Q: What surface of the target does the binder cover?

A: The target is a YciI family protein from Steroidobacter, and the binder, a nanobody, lies mainly across a helical patch of arginines and leucines and an adjoining loop. All structures and binding outcomes here come from computation, not measurement.

Q: These are the sequences, each numbered sequentially along its chain.

Target: MHMHKIGRRVLFRLSFAGAAAFLMRPFAAHSAEQAPPKASLYLAMYRPGPAWIEGQPTASQPLREHGRYILQLHLQGKLRLAGGFPEDGGAAVFEAESDAIAQSIIAADPAVTTGLMECTLRRWNVQDWDAIARRVK

Starting nanobody: QVQLAETGGGLVQPGGARTLSCAASESTSNIVIMGWYRQAPGKPRELVAEIWIDGYKYYGDSLKGRFTISRDNAANTVNLQMNNLAPEDTALYYCNAEAAVNAGLEAYWGQGTQVTVSS

A model of the two together, with the target as the first chain:
Amino acid sequence: MHMHKIGRRVLFRLSFAGAAAFLMRPFAAHSAEQAPPKASLYLAMYRPGPAWIEGQPTASQPLREHGRYILQLHLQGKLRLAGGFPEDGGAAVFEAESDAIAQSIIAADPAVTTGLMECTLRRWNVQDWDAIARRVK
Amino acid sequence: QVQLAETGGGLVQPGGARTLSCAASESTSNIVIMGWYRQAPGKPRELVAEIWIDGYKYYGDSLKGRFTISRDNAANTVNLQMNNLAPEDTALYYCNAEAAVNAGLEAYWGQGTQVTVSS
């Protein structure tokens, strides 16, 4: 049930390849049980870590295993998009069922475990602008 | 199953050049990564180069600048252009392909082609 798979950008090659807000609590009306939570979207922003090779662009970094890890996320259906920024770093958008799961996904990334990059992770509410636009029409 | 057929090995003089070629038996787009590894006598197998279906490339640390990898996605072939060869490049060179199968990758290997650099 994906609404959009857009954006192509760029440059995290490599094995990754090969894809939203959870903190608010609405009042539950009659039923004490709620529907199972849907997967949320997470934005992972990567920047150079201690093992980054200074003076070299993203495409020259030893990102092969990181790229393969991202590909596995894609093959598992969790990845919405990812890519490298030419100068340094990159970003990924992926699905996870909880903040804890999303953090475990990032913590296991070879870029993070080797110190090649550091990652900031945020859950976000991605709006469906196609649906919004259809309602305005 | 993917089967890989390597060609282009043989004896080469120092300073010479050679192109290795590898074709996959399956001409589909599910082969995401193709590449070359090599194993010299008494050494572990090491990455020489790999190329992804979108054209992104990785080279082994000791090989930058002398070797160039390319692929033809429609034919599922990968080529390795090796220039300025030296005795330390003597090795058995293996073609590798990784295909998306179900929710994972499966790796396939060729039998290897020998490149020998000698005076």

What happens to binding when the binder carries Glu50Asp?

A: It probably deteriorates sharply. Glu50, in CDR2, forms salt bridges with the target's Arg64 and Arg68. Aspartate keeps the charge but is one carbon shorter, so it may not reach them, though no reliable pose emerges to show this. The starting design remains the current lead.

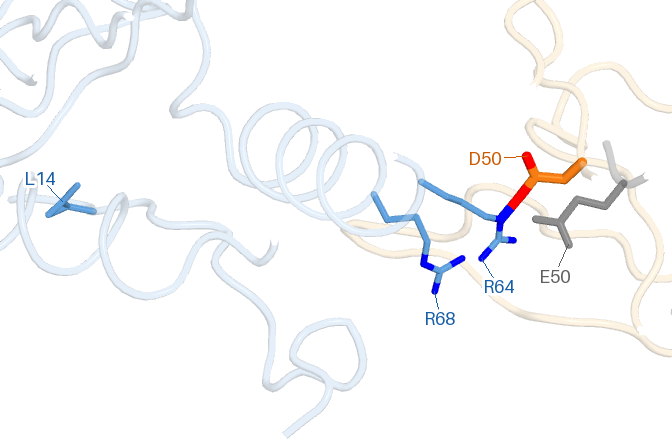
Glu50Asp beside target Leu14, Arg64 and Arg68, with the old side chain gray, the new one orange and target residues blue. The close-ups each come from a single predicted structure, whose polar contacts are dashed; the discussion ignores those that don't recur across predictions.

Q: Would Ala103Lys help or hurt the interaction?

A: Help, by prediction, and this mutant becomes the current lead. In CDR3, alanine grazes target Gln72, Leu75 and Gln76, and lysine only the last two. However, the pose shifts, bringing binder Val32 against target Leu71, Ile33 against Arg68 and Ala100 against Leu75. The gain may come from that repositioning.

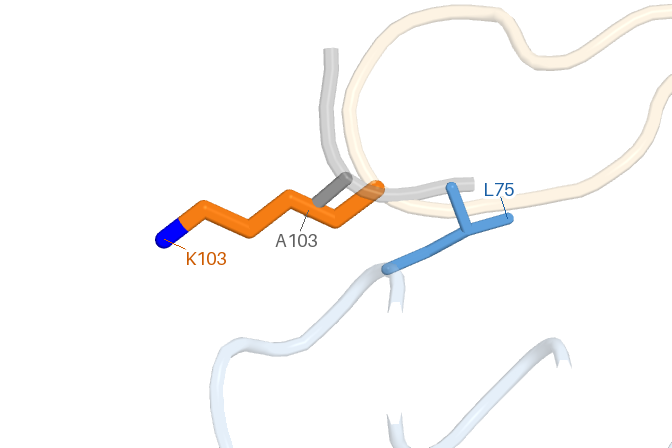
Ala103Lys beside target Leu75.

Q: Any binding penalty from Tyr58Glu?

A: None is predicted, and no bonus either. The CDR2 tyrosine rests against target Leu63 and Arg64. Glutamate rests against Pro62 and Arg64 and hydrogen-bonds to the backbone of Leu63 and Arg64, perhaps compensating for the missing ring. The current lead keeps tyrosine.

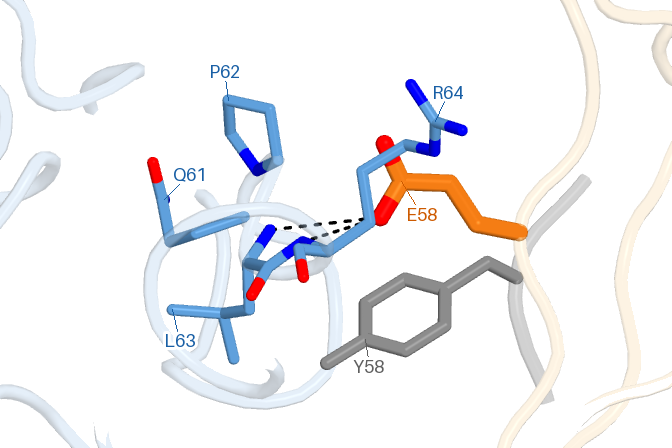
Tyr58Glu with target Gln61, Pro62, Leu63 and Arg64.

Q: In which direction does binding move with Gly104Lys?

A: Upward: predicted binding improves, and the replacement joins the current lead. The CDR3 glycine brushes target Leu75, while lysine brushes Gln72 as well. Such light contact does little to explain the gain.

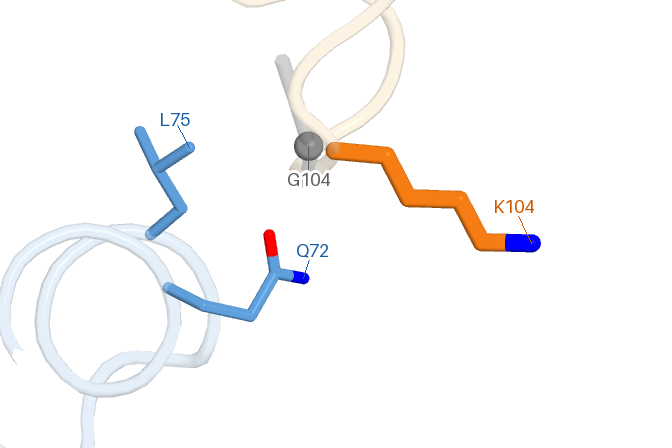
Gly104Lys near target Gln72 and Leu75.

Q: What happens with Val32Ile + Tyr56Thr + Ala99Tyr?

A: Binding probably improves, and all three enter the current lead. In CDR1, Ile32 only skims target Leu71, where valine sat snugly. In CDR2, Thr56 gives up tyrosine's hydrogen bonds to the backbone of target Met1 and Ala59, and its contact with His2. Position 99, in CDR3, has no lasting contact either way. Binder Ile33 and Leu105 also stop packing against target Arg68. These losses don't explain the gain, and no single replacement can be credited.

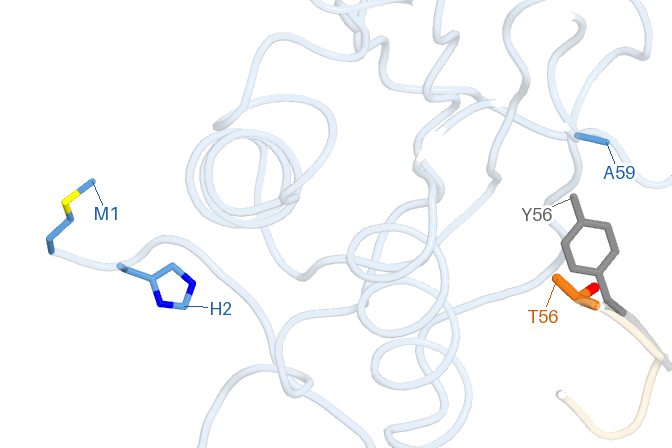
Tyr56Thr with target Met1, His2 and Ala59.

Q: Would Ile33Ser + Tyr58Trp + Lys103Arg help or hurt?

A: Hurt, and badly, in the prediction. Serine loses the light touch of CDR1's Ile33 on target Arg68 and Leu71, while tryptophan preserves contact with Leu63 and Arg64. In the current lead, Lys103's backbone hydrogen-bonds to target Gln72; arginine merely grazes Gln72, Leu75 and Gln76. Binder Glu50 also loses its salt bridge to Arg68. That may matter, but the blame can't be divided among the replacements.

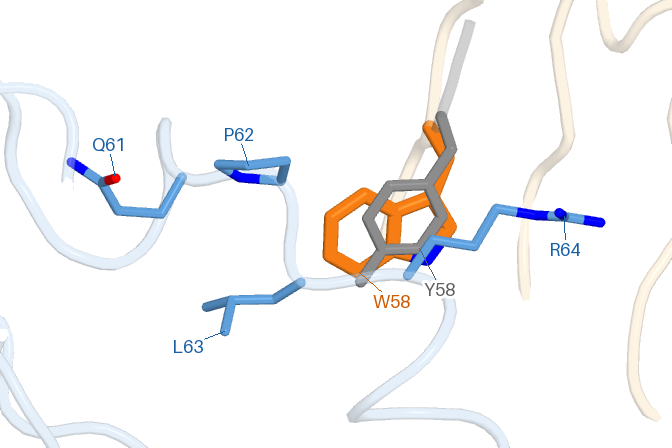
Tyr58Trp with target Gln61, Pro62, Leu63 and Arg64.

Q: Any penalty from Ala100Phe?

A: Yes, a large predicted penalty. Both residues at this CDR3 position lie against target Leu75, so the contacts don't explain it. The ring may be too bulky for a space that suits a methyl group.

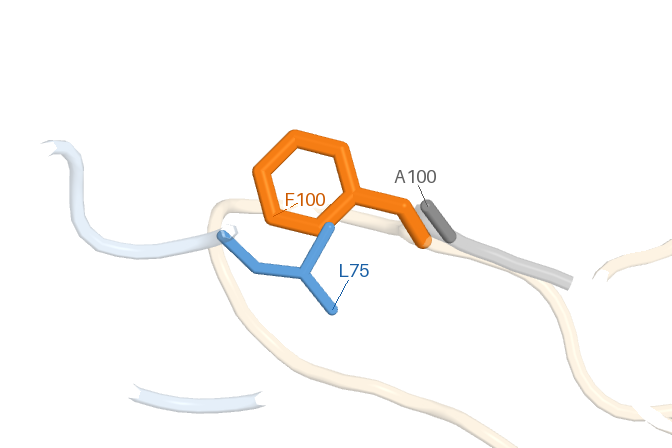
Ala100Phe against target Leu75.

Q: Which way does binding go with Lys57Thr + Val101Ile + Glu106Thr?

A: No clear change is predicted, so the current lead stands. Position 57 in CDR2 and positions 101 and 106 in CDR3 make no sustained contact with the target, before or after.

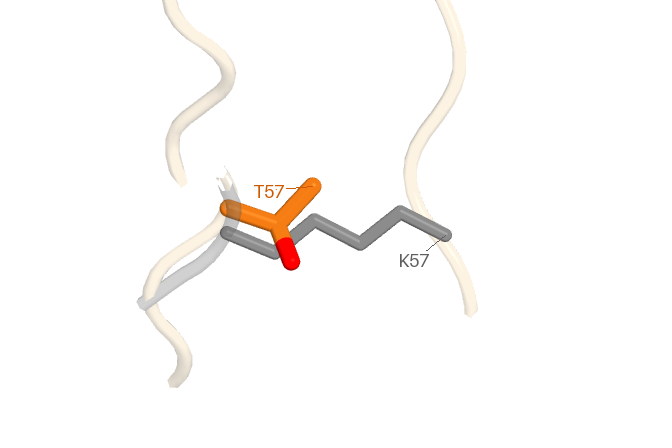
Lys57Thr, with no target residue near enough to draw.

Q: What happens when the binder carries Asn30Lys + Ile31Pro + Val101Ile?

A: Binding probably stays level, and the replacements aren't kept. Neither the two CDR1 positions nor position 101 engages the target steadily in either form. Binder Ile32 settles against target Leu71, without evident benefit.

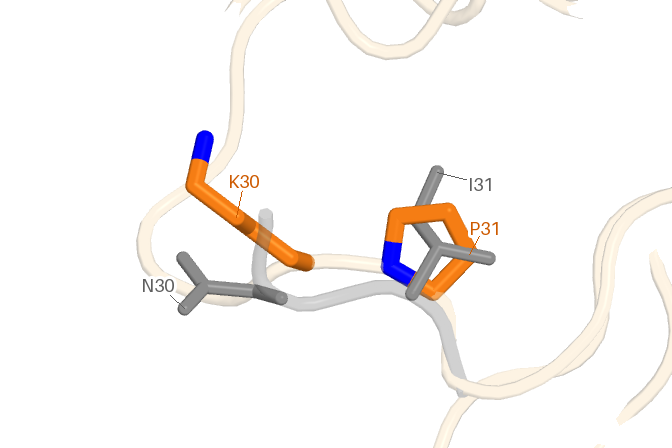
Asn30Lys and Ile31Pro, with the old binder overlaid on the new pose and no target residue near enough to draw.

Q: Would Lys57Thr alone help or hurt?

A: Neither, really, as modelled. Neither side chain holds a target contact, so this charge seems dispensable. The current lead retains lysine.

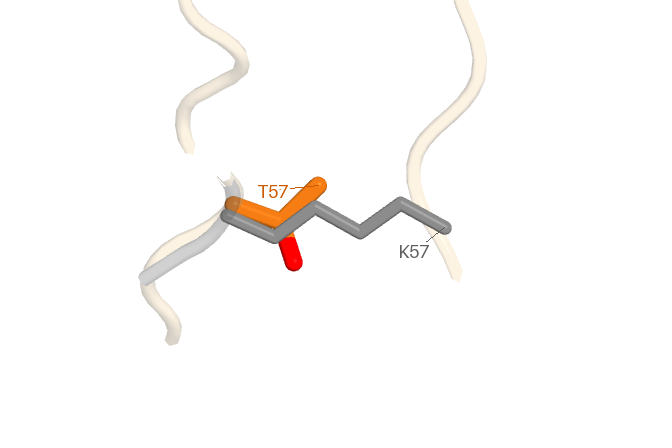
Lys57Thr, again with no target residue within drawing range.

Q: Any penalty from Tyr58Val?

A: Yes, a penalty is predicted. Valine still meets target Arg64 but loses Leu63. New packing of binder Ile32 on target Leu71, and of Ile33 and Leu105 on Arg68, doesn't make up for it. Valine may be too short to engage the loop as tyrosine and glutamate do.

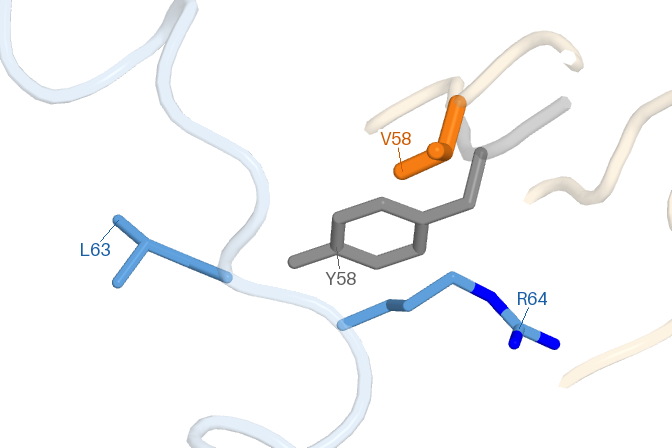
Tyr58Val beside target Leu63 and Arg64.

Q: In which direction does Trp52Pro + Glu98Asn + Lys103Arg take binding?

A: Steeply downward, by prediction. In the current lead, CDR2's Trp52 covers target Gly67, Arg68 and Leu71, CDR3's Glu98 forms a salt bridge with Arg68, and Lys103's backbone bonds to Gln72. The mutant has no trustworthy pose. Removing both the broad ring and the acid is a plausible cause, though their effects aren't separated from arginine's.

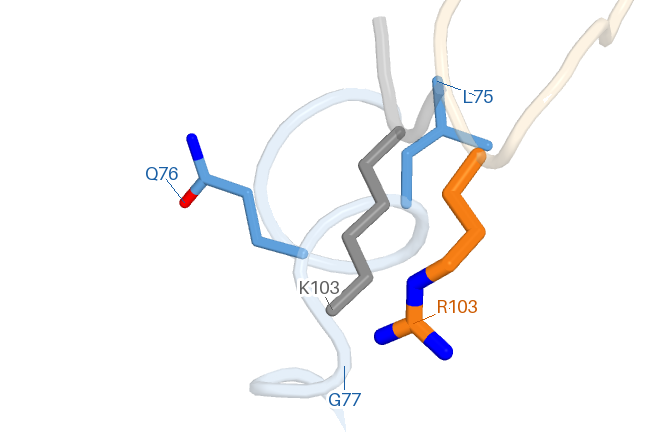
Lys103Arg near target Leu75, Gln76 and Gly77, with the mutant overlaid on the earlier design's pose.

Q: What happens with Ile33Tyr?

A: Binding probably deteriorates greatly. Isoleucine lightly touches target Arg68 and Leu71. The tyrosine mutant can't be placed with confidence, so crowding by its larger ring is only a guess.

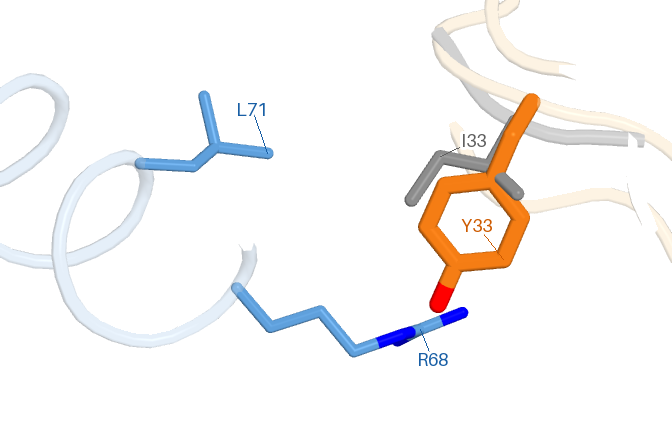
Ile33Tyr near target Arg68 and Leu71, with the mutant overlaid on the earlier design's pose.

Q: Would Glu98Arg help or hurt?

A: It is expected to hurt severely. The new arginine still lies against target Arg68, but a salt bridge gives way to two neighboring positive charges, which probably repel.

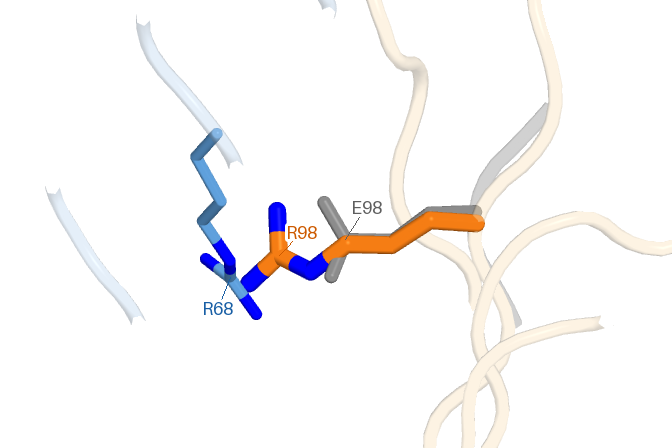
Glu98Arg beside target Arg68.

Q: Any penalty from Ile32Leu + Ile33Val + Tyr58Met?

A: Yes, a heavy one is predicted. Leu32 sits more firmly on target Leu71, but Val33 grazes only Arg68, and Met58 keeps Arg64 while losing Leu63. The pose shifts, with binder Leu105 gaining contact with target Arg68 and a backbone hydrogen bond to Gln72. The loss of Leu63 echoes Tyr58Val, but the cause isn't isolated.

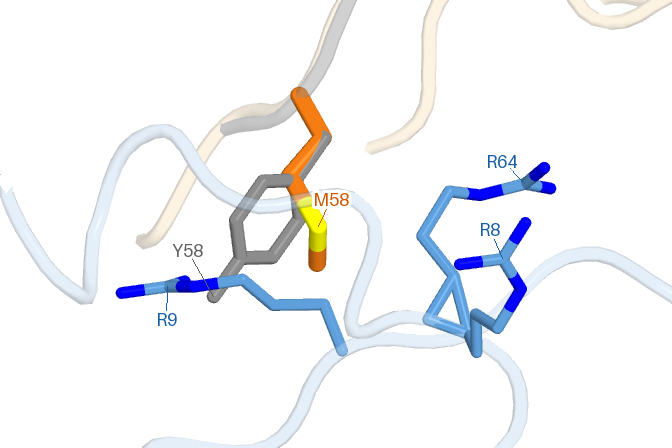
Tyr58Met with target Arg8, Arg9 and Arg64, with the old binder overlaid on the new pose.

Q: Which design is best overall?

A: The one carrying Val32Ile + Tyr56Thr + Ala99Tyr + Ala103Lys + Gly104Lys. It is predicted to bind far better than the start, with a confidently modelled interface.

Final nanobody: QVQLAETGGGLVQPGGARTLSCAASESTSNIIIMGWYRQAPGKPRELVAEIWIDGTKYYGDSLKGRFTISRDNAANTVNLQMNNLAPEDTALYYCNAEYAVNKKLEAYWGQGTQVTVSS

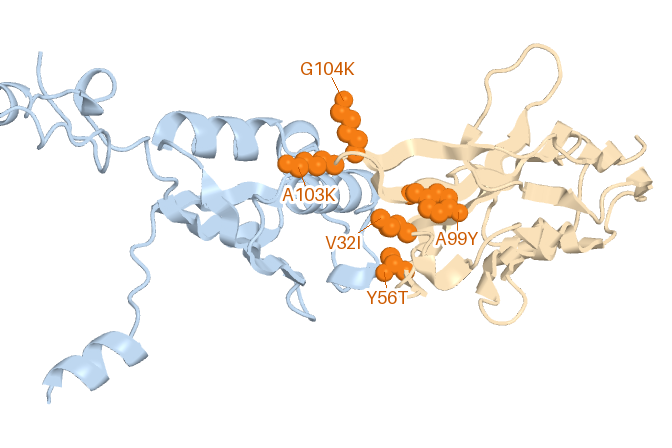
The final complex, with the target pale blue, the binder pale orange and side chains that differ from the start as orange spheres.

Q: What does this target want from a binder?

A: The predictions favor acids facing its arginines: binder Glu50 reaching Arg64 and Arg68, and Glu98 pairing with Arg68. Framework Tyr37 hydrogen-bonds to Arg64 and Leu47 rests against it, though neither is varied here.

Nonpolar side chains cover the helix, with binder Trp52 over target Gly67, Arg68 and Leu71, Leu105 on Leu71 and Leu75, and a small Ala100 on Leu75. Binder position 58 seems to need a side chain that engages the loop at Leu63, as tyrosine or glutamate does. Lysines are favored at 103 and 104, for less clear reasons, while the replacements tried at 30, 31, 57, 101 and 106 make little difference.

The predictions argue against a shorter acid at 50, a positive charge at 98, valine at 58 and bulky rings at 33 or 100.